Designing a minibinder against sulfopyruvate decarboxylase subunit alpha

A surface that mixes hydrophobic side chains, charges and exposed backbone poses a chemical problem: a binder must cover the greasy parts without stranding polar groups away from water. Such a site was chosen on the alpha subunit of sulfopyruvate decarboxylase from Methanococcus maripaludis. Nothing was tested at the bench, and all structures and changes in binding were computed predictions.

Target sequence: MNASEAVYKAILDSGVDFVTSVPCANLKTVLNYLNDDKDIQHIPVTREEEGIGVCTGAYLGGRKTALLMQNSGLGNSINAIGSLVKVYKIPILIIISHRGDLKEKISAQIPMGQWTKKLLETVEIPYFSPKTPDEAYKLIKDASELSINMEYPVAILLDALYWEHDK

Starting binder, 86 residues: DRRERAIAALAAYLRDEQDLELDEFIGIGVKGRDEDGNERVILLAVARDRDGRRYLSHVNAVLDKNDPEFRIDEDEAENKKKPLPN

The two are predicted to dock like this:
């Protein structure tokens, strides 16, 4: 499996049936797969904080949820994570394209790239950083179940080297 | 290495405290660092009981900066196992 196939197949095989997303370059292929899937409801949103809110509602309605975003979306999501997700113990599988750190060429991306892990630690979201498609497939499946068991989000960070496996 | 040390600590905890055998080690999730710089983590694995029933187990641990051994955090509220479907 290549990088995008592994992410998509893990979402499908984990039993996630409701996905919110904000598009970005590295997620494009995964989002195309999700749009074509008949068993997964995919709701693109404008801002990542909206994705957290929609996933919360879907979870309370009995769905198993994921949010797909670029790491910059943590910046607009901090308050929703604290005031909604932590207070009400909402599980969400969060798949993050981690930009602005390794191999980053665009200077405007660098501050959030360097802050991503610290922000996740600040909001108490544990994260895994798989390096290969096979590792990502396995971790994403089990991280979805871990999120439910913890009653809190779990993040998967997919950096620039991970996405090279699409090439 | 770090993975081997995590497996050893988790296997001992599962065996001694939960009567479970480590079946498959999945990974190390990072939670952050404490005030002393020790790394706080979640050890994620599949475990099996004597009847062969499988569980997804997550166990909180600390990696001491000065001692390369993982120390299991035995706070029962945060260490859980859940049955896996057959």
């Amino acid at each position: 499996m290549n990088a995008s196939e592994a992410v998509y197949k893990a979402i499908l095989d984990s039993g996630v049936d409701f996905v919110t997303s904000v598009p970005c370059a590295n997620l494009k292929t995964v989002l195309n797969y999700l749009n074509d899937d008949k068993d997964i409801q995919h709701i693109p949103v404008t801002r990542e904080e909206e994705g957290i809110g929609v996933c919360t509602g879907a979870y309370l309605g009995g769905r198993k949820t994921a949010l797909l975003m670029q790491n910059s979306g943590l910046g607009n999501s901090i308050n929703a994570i604290g005031s909604l997700v932590k207070v009400y113990k909402i599980p969400i599988l969060i798949i993050i394209s981690h930009r602005g750190d390794l191999k980053e060429k665009i200077s405007a991306q660098i501050p959030m790239g360097q802050w991503t892990k610290k922000l996740l630690e600040t909001v108490e979201i544990p994260y895994f950083s798989p390096k290969t498609p096979d590792e990502a497939y396995k971790l994403i499946k089990d991280a979805s179940e871990l999120s439910i068991n913890m009653e809190y989000p779990v993040a998967i960070l997919l950096d620039a080297l991970y996405w090279e496996h699409d090439k | 290495d770090r993975r081997e040390r995590a497996i050893a600590a988790l296997a001992a905890y599962l065996r001694d405290e939960q009567d479970l055998e480590l079946d498959e080690f999945i990974g190390i999730g990072v939670k952050g660092r404490d005030e002393d710089g020790n790394e706080r983590v979640i050890l994620l694995a599949v475990a099996r009981d004597r009847d062969g029933r499988r569980y997804l187990s997550h166990v909180n641990a600390v990696l001491d900066k000065n001692d390369p051994e993982f120390r299991i955090d035995e706070d029962e509220a945060e260490n859980k196992k859940k049955p896996l479907p057959n």

In the starting model, V30 on the binder's first strand hydrogen-bonded to target Y127, backbone to backbone. On the same strand, E24 formed a salt bridge with target K138, and I26 lay against target L139 and D142. From the second strand, I42 and L44 covered target P126, F128, D142, L146 and M150, while the third and fourth strands met the helix carrying target E145 and N149. Each step mutated the best binder so far, called the working design.

1. Making K31W raised predicted binding. On the first strand, the lysine had only grazed target E121 and P126. Tryptophan spread across target E124, I125, P126, M150 and Y152 and hydrogen-bonded to the E124 backbone. Its broad ring and NH donor probably suited this largely nonpolar patch with a polar edge. W31 entered the working design.

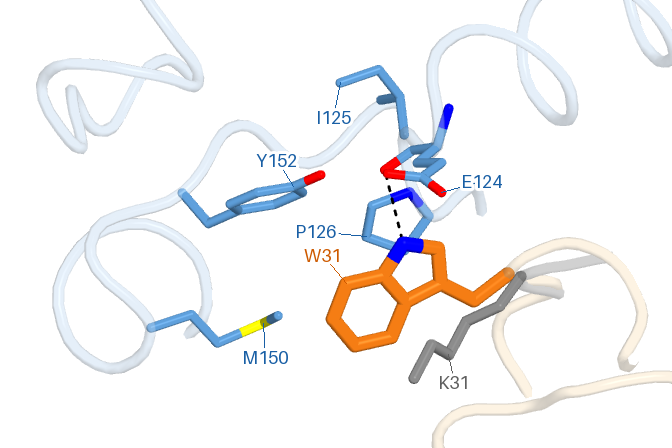
K31W beside target E124, I125, P126, M150 and Y152, with the old side chain gray, the new one orange and target residues blue. Dashes in these pictures mark polar contacts in a single prediction; the text follows the consensus of the predictions, so the two can differ.

2. After I26V and I28P, the binder showed a large loss in predicted affinity and could not be placed reliably on the target. I26 had rested on target K138, L139 and D142, while I28 only brushed target Y127 and F128. Proline lacks a backbone NH and may have disrupted the first strand, although the mutations were not separated. Both were dropped.

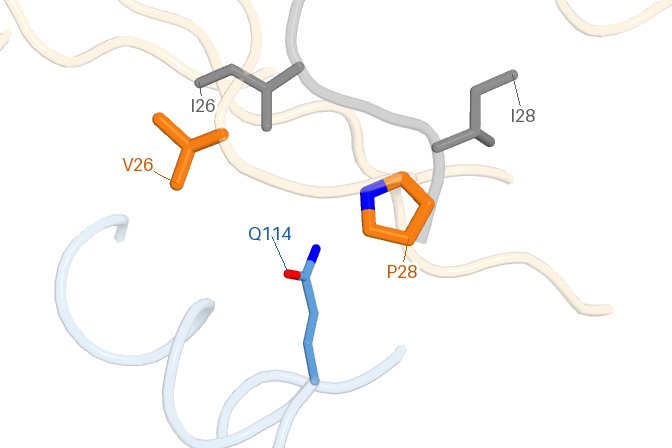
I26V and I28P with target Q114, the old binder superimposed on the new pose.

3. With L56N and H58V, the binder was predicted to bind about as well as before. On the third strand, N56 gave up leucine's contacts with target D142 and E145, and V58 kept target L146 but lost M150. A new hydrogen bond from binder K82 to target N149 may have offset these losses. The working design was unchanged.

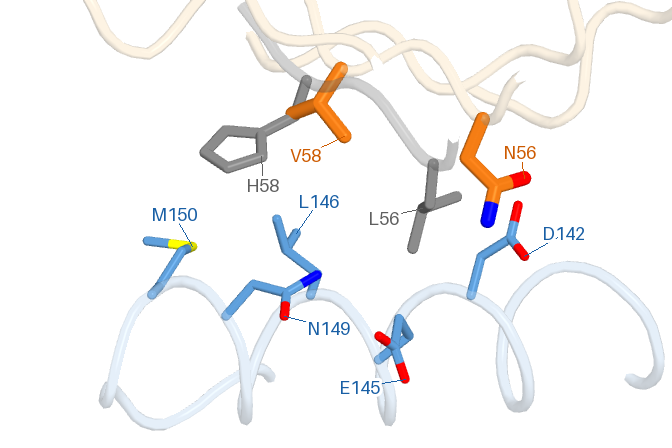
L56N and H58V with target D142, E145, L146, N149 and M150.

4. When G32K was made, modelled binding went down. The first-strand glycine had scarcely reached target E121, whereas lysine lay against target E124 and formed a salt bridge with it. These contacts did not explain the loss, a reminder that an added ion pair need not be a net gain. Glycine stayed.

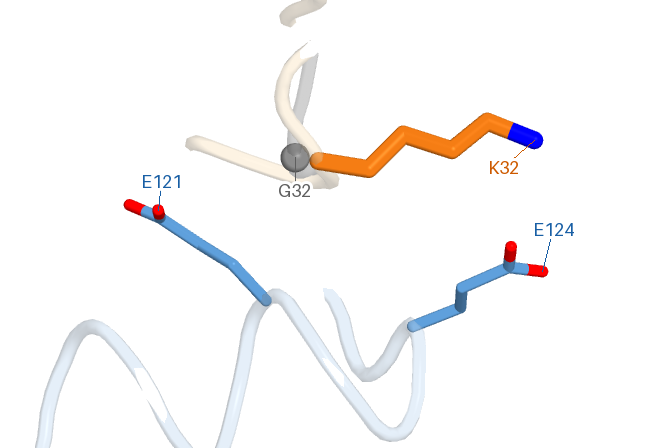
G32K beside target E121 and E124.

5. After L44K, computed affinity fell sharply, and no dependable binding position emerged. From the second strand, leucine had nestled against target F128, D142 and L146. Burying a charge between two hydrophobic residues was probably too costly, even with an aspartate nearby. L44 was retained.

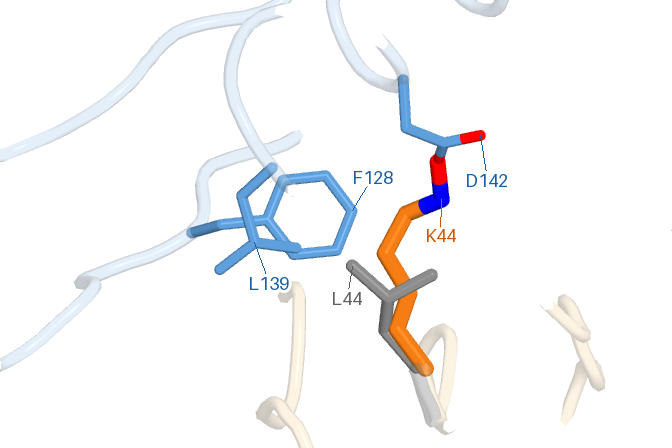
L44K with target F128, L139 and D142, the old binder superimposed on the new pose.

6. As for W31A and K80H, the binder ended up binding worse in the model. Alanine made only a glancing contact with target P126, losing tryptophan's broad coverage and hydrogen bond. Binder loop position 80 skimmed target N149 both before and after, so the missing ring seemed the likelier cause. Neither mutation was kept.

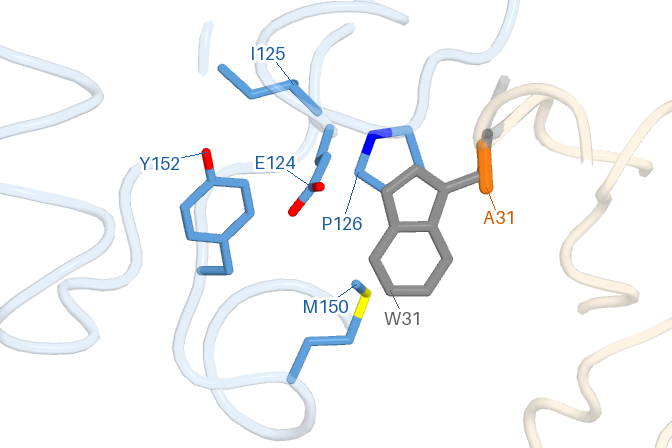
W31A with target E124, I125, P126, M150 and Y152.

7. Making W31I and G32H left predicted binding about level. Isoleucine retained only target E124 and P126 from tryptophan's patch, and histidine leaned on target E121. Elsewhere, binder R33 gained a hydrogen bond to target Y127, and binder R40 a salt bridge to target E124, perhaps compensating for the smaller side chain. The working design kept W31 and G32.

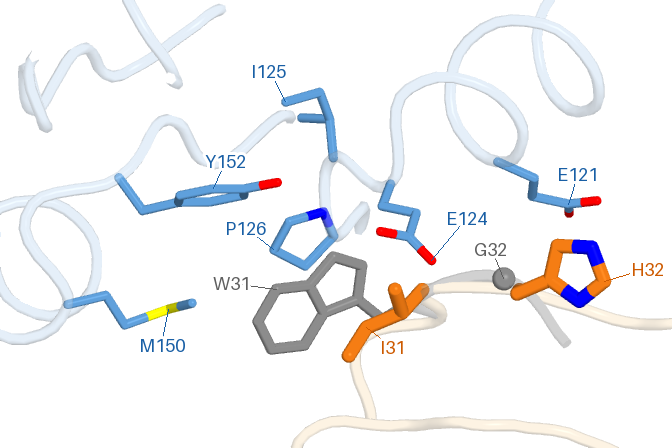
W31I and G32H with target E121, E124, I125, P126, M150 and Y152.

8. After I26T and K81R, the binder showed a gain in predicted affinity. Threonine preserved isoleucine's contacts with target K138, L139 and D142 and added a hydrogen bond to D142. A branched side chain with a hydroxyl plausibly suited this partly charged helix. Binder position 81, on the fourth strand, had no lasting contact either way, but this step could not apportion credit. Both mutations were carried forward.

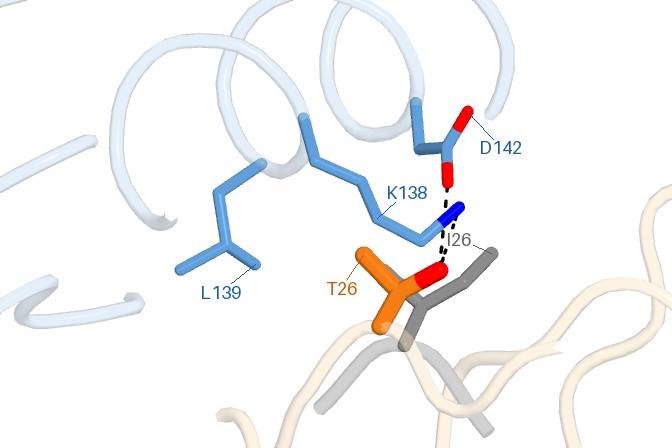
I26T beside target K138, L139 and D142.

9. With E24Q and G32D, the binder was expected to bind better. Glutamine stayed against target K138 without the salt bridge, and aspartate settled against target E121. Binder R33 gained contact with target K117 and a hydrogen bond to Y127, while binder W31 lost its hydrogen bond and its contact with target M150. The benefit may have come from the first strand resettling, and neither mutation could be credited alone. Both joined the working design.

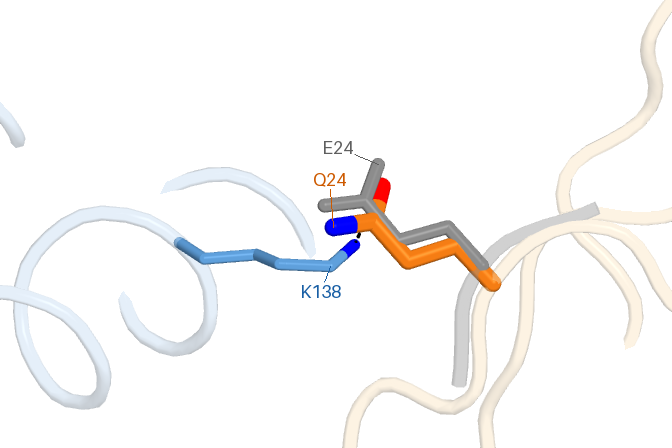
E24Q beside target K138.

10. When I28A was made, predicted binding dropped steeply. Both side chains only brushed target Y127 and F128, so direct contact did not explain it. Farther along the strand, binder W31, D32 and R33 lost contact with target Y152, E121 and K117, respectively, suggesting that isoleucine's bulk helped position the strand. I28 stayed.

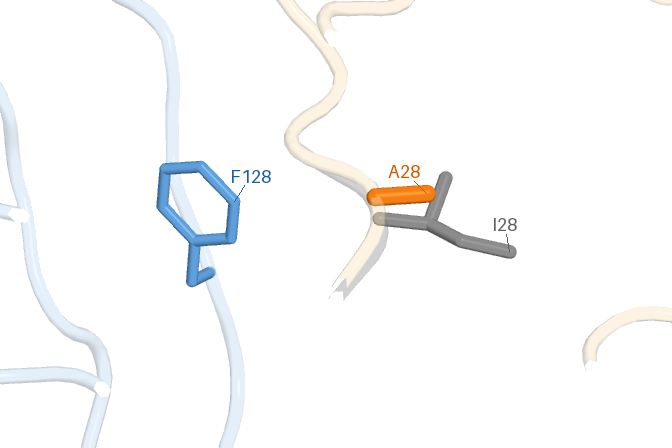
I28A beside target F128.

11. After R33K and K82Y, the binder showed a loss in modelled affinity. Arginine had lain against target K117, paired with E121 and hydrogen-bonded to Y127, whereas lysine hardly reached target Q114 and E121. Binder position 82, on the fourth strand, still met target N149. The loss of arginine's forked group of hydrogen-bond donors was thus the likelier cause. Both mutations were discarded.

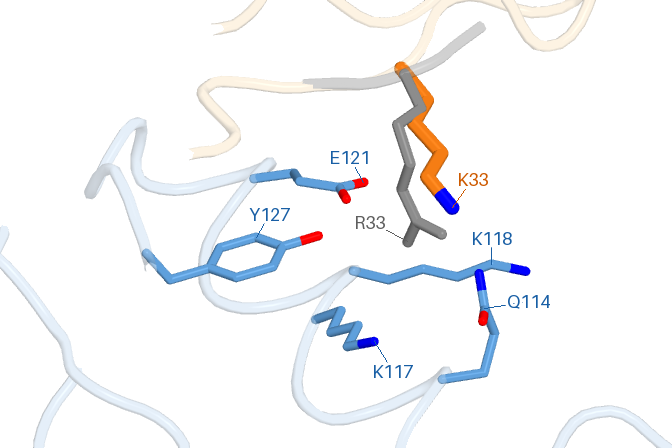
R33K with target Q114, K117, K118, E121 and Y127.

12. As for Q24R, predicted binding ended up much as before. The side chain exchanged contact with target K138 for a salt bridge with target D142, while binder R33 let go of target K117 and Y127. Gains and losses apparently balanced, and Q24 remained.

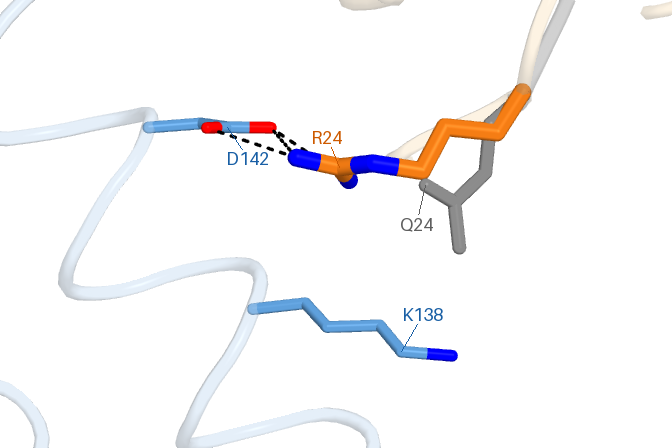
Q24R beside target K138 and D142.

13. Making L22M left computed binding essentially unchanged. Neither side chain at this first-strand position engaged the target consistently, which probably explained the tolerance, although some contacts shifted elsewhere. The working design kept leucine.

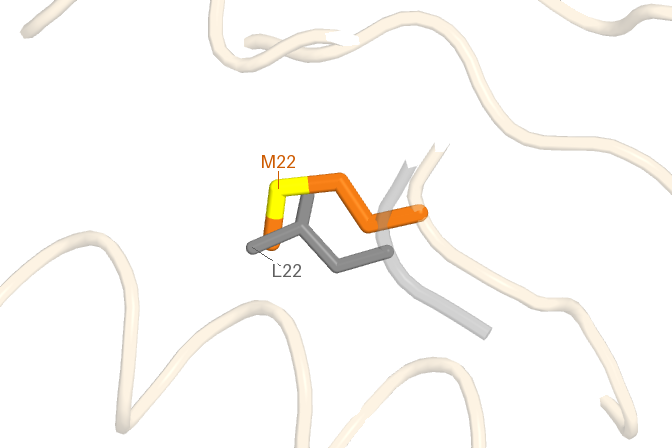
L22M, with no target residue close enough to be drawn.

14. After W31H and R33N, predicted affinity was far lower, and the model found no convincing placement. W31 had covered target E124, P126 and Y152, and R33 had reached target K117, E121 and Y127. Shortening both side chains probably weakened this end of the strand's grip, though their shares were unknown. Neither mutation was adopted.

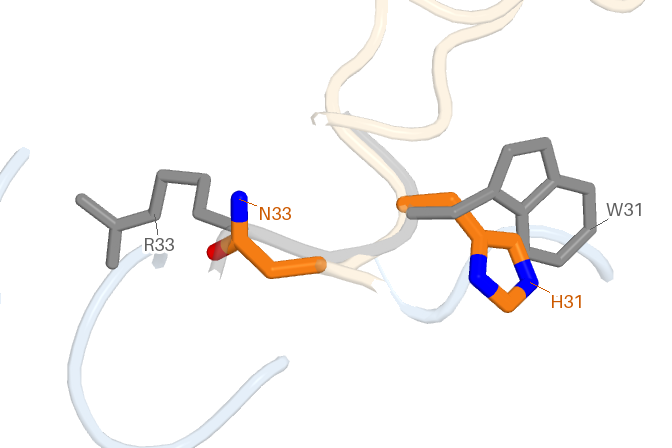
W31H and R33N, the old binder superimposed on the new pose, with no target residue close enough to be drawn.

15. With the reversion T26I, the binder was predicted to bind far worse, and its position became uncertain. By now threonine hydrogen-bonded to both K138 and D142 of the target, which isoleucine could not do. This single mutation supported a role for the hydroxyl, although earlier designs had docked with I26, so the size of the loss seemed to depend on context. T26 stayed.

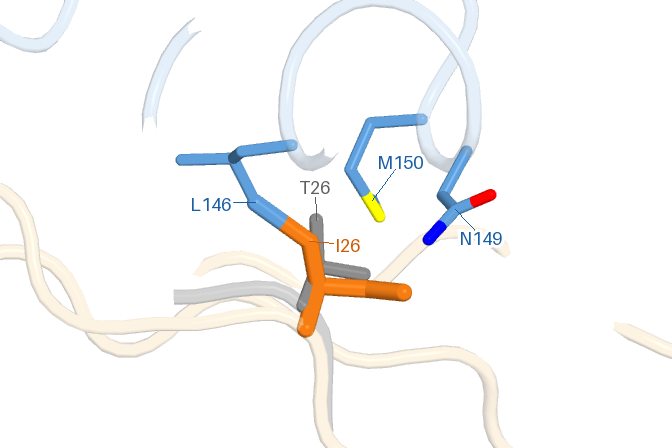
T26I with target L146, N149 and M150, the old binder superimposed on the new pose.

16. When the reversion W31K was made, modelled binding fell greatly, leaving no well-defined complex. A flexible, charged chain presumably could not replace the flat ring over target E124, P126 and Y152, in agreement with the first step. Tryptophan was kept.

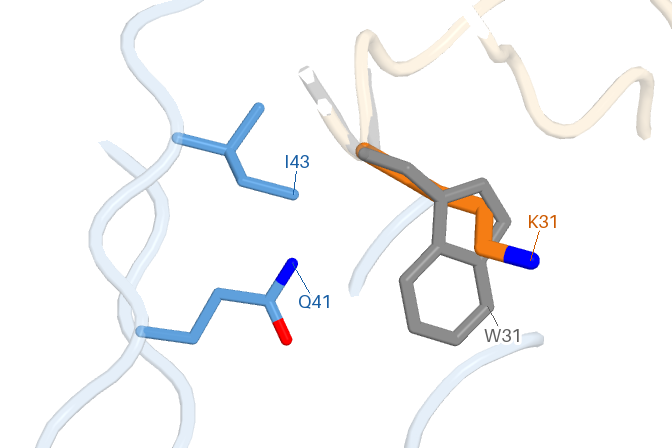
W31K with target Q41 and I43, the old binder superimposed on the new pose.

17. After I28M and L44M, the binder showed a loss in predicted affinity. M28 only skimmed target F128, while M44 kept leucine's partners and added target A143. However, binder T26 no longer nestled against target K138, and binder R33 lost target K117 and Y127. The longer, unbranched chains may have shifted the strands, but neither was tested alone. Both were dropped.

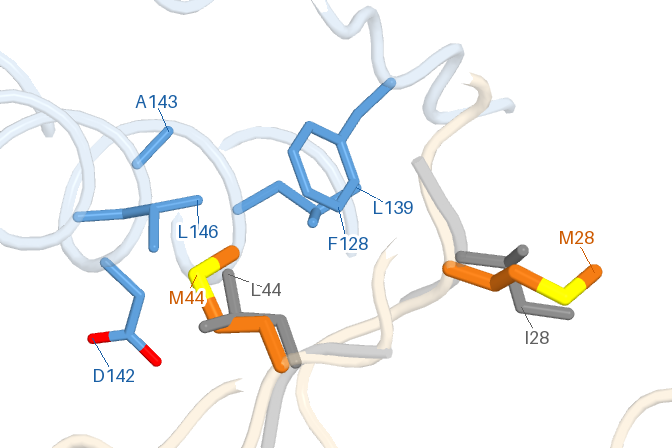
L44M and I28M with target F128, L139, D142, A143 and L146.

18. As for T26K and K80H, the binder ended up binding far worse in the model. Lysine formed a salt bridge with target D142 but abandoned K138 and L139, and binder Q24 also lost target K138. Binder position 80 made no persistent contact before or after. Lysine's length, or repulsion from target K138, was a plausible cause. The working design stood.

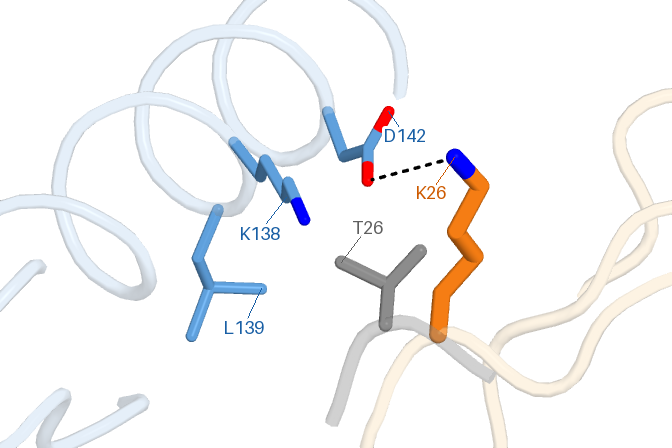
T26K beside target K138, L139 and D142.

19. Making L44F and H58A sharply lowered predicted binding, and no trustworthy arrangement was found. Phenylalanine may have crowded leucine's place among target F128, D142 and L146, while alanine was probably too short to cover target L146 and M150 as histidine had. The effects could not be separated, and both mutations were rejected.

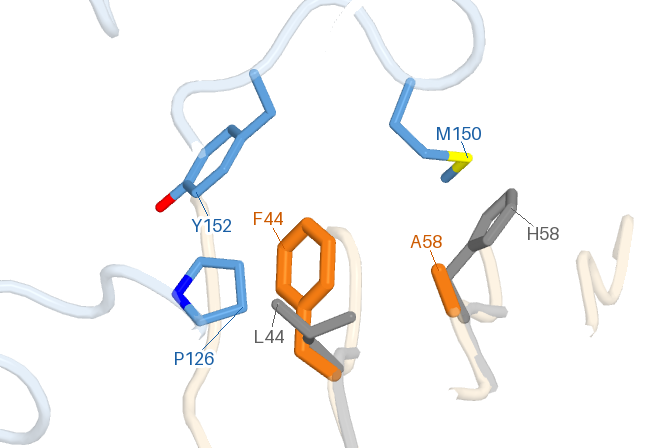
L44F and H58A with target P126, M150 and Y152, the old binder superimposed on the new pose.

The best design overall came from step 9 and carried E24Q, I26T, K31W, G32D and K81R. It was predicted to bind far better than the start, and its interface was modelled with confidence.

Final sequence: DRRERAIAALAAYLRDEQDLELDQFTGIGVWDRDEDGNERVILLAVARDRDGRRYLSHVNAVLDKNDPEFRIDEDEAENKRKPLPN

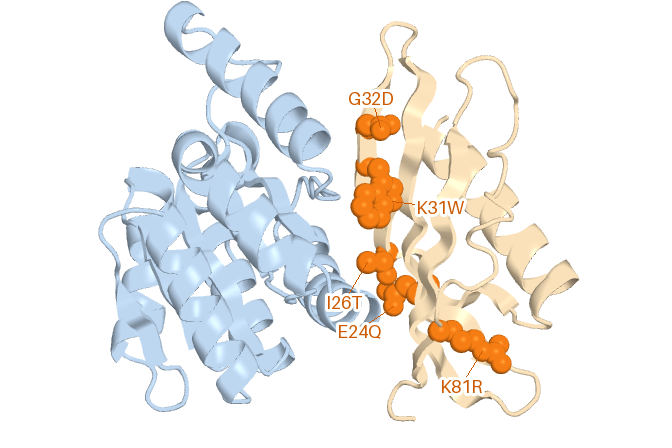
The final complex, with the target pale blue, the binder pale orange and side chains that differ from the start as orange spheres.

Taken together, the predictions favored a binder strand paired with target Y127 through the V30 backbone and secured on both sides. Toward target K138, L139 and D142, they favored a compact, hydrogen-bonding threonine at binder position 26. On the other side, they favored tryptophan at 31 over target P126 and Y152, although isoleucine sufficed alongside H32, and probably arginine at 33 to reach target E121 and Y127. Branched aliphatic residues were preferred at binder 44, which joined I42 against target F128 and L146, and at binder 28, despite its slight contact. Binder positions 22, 24, 56 and 58 tolerated some substitution, and Q24 and D32 were favored as a pair. The predictions argued against lysine at binder 31, 32 or 44 and probably 26, against alanine and probably proline at 28, and against judging a mutation by a new salt bridge alone.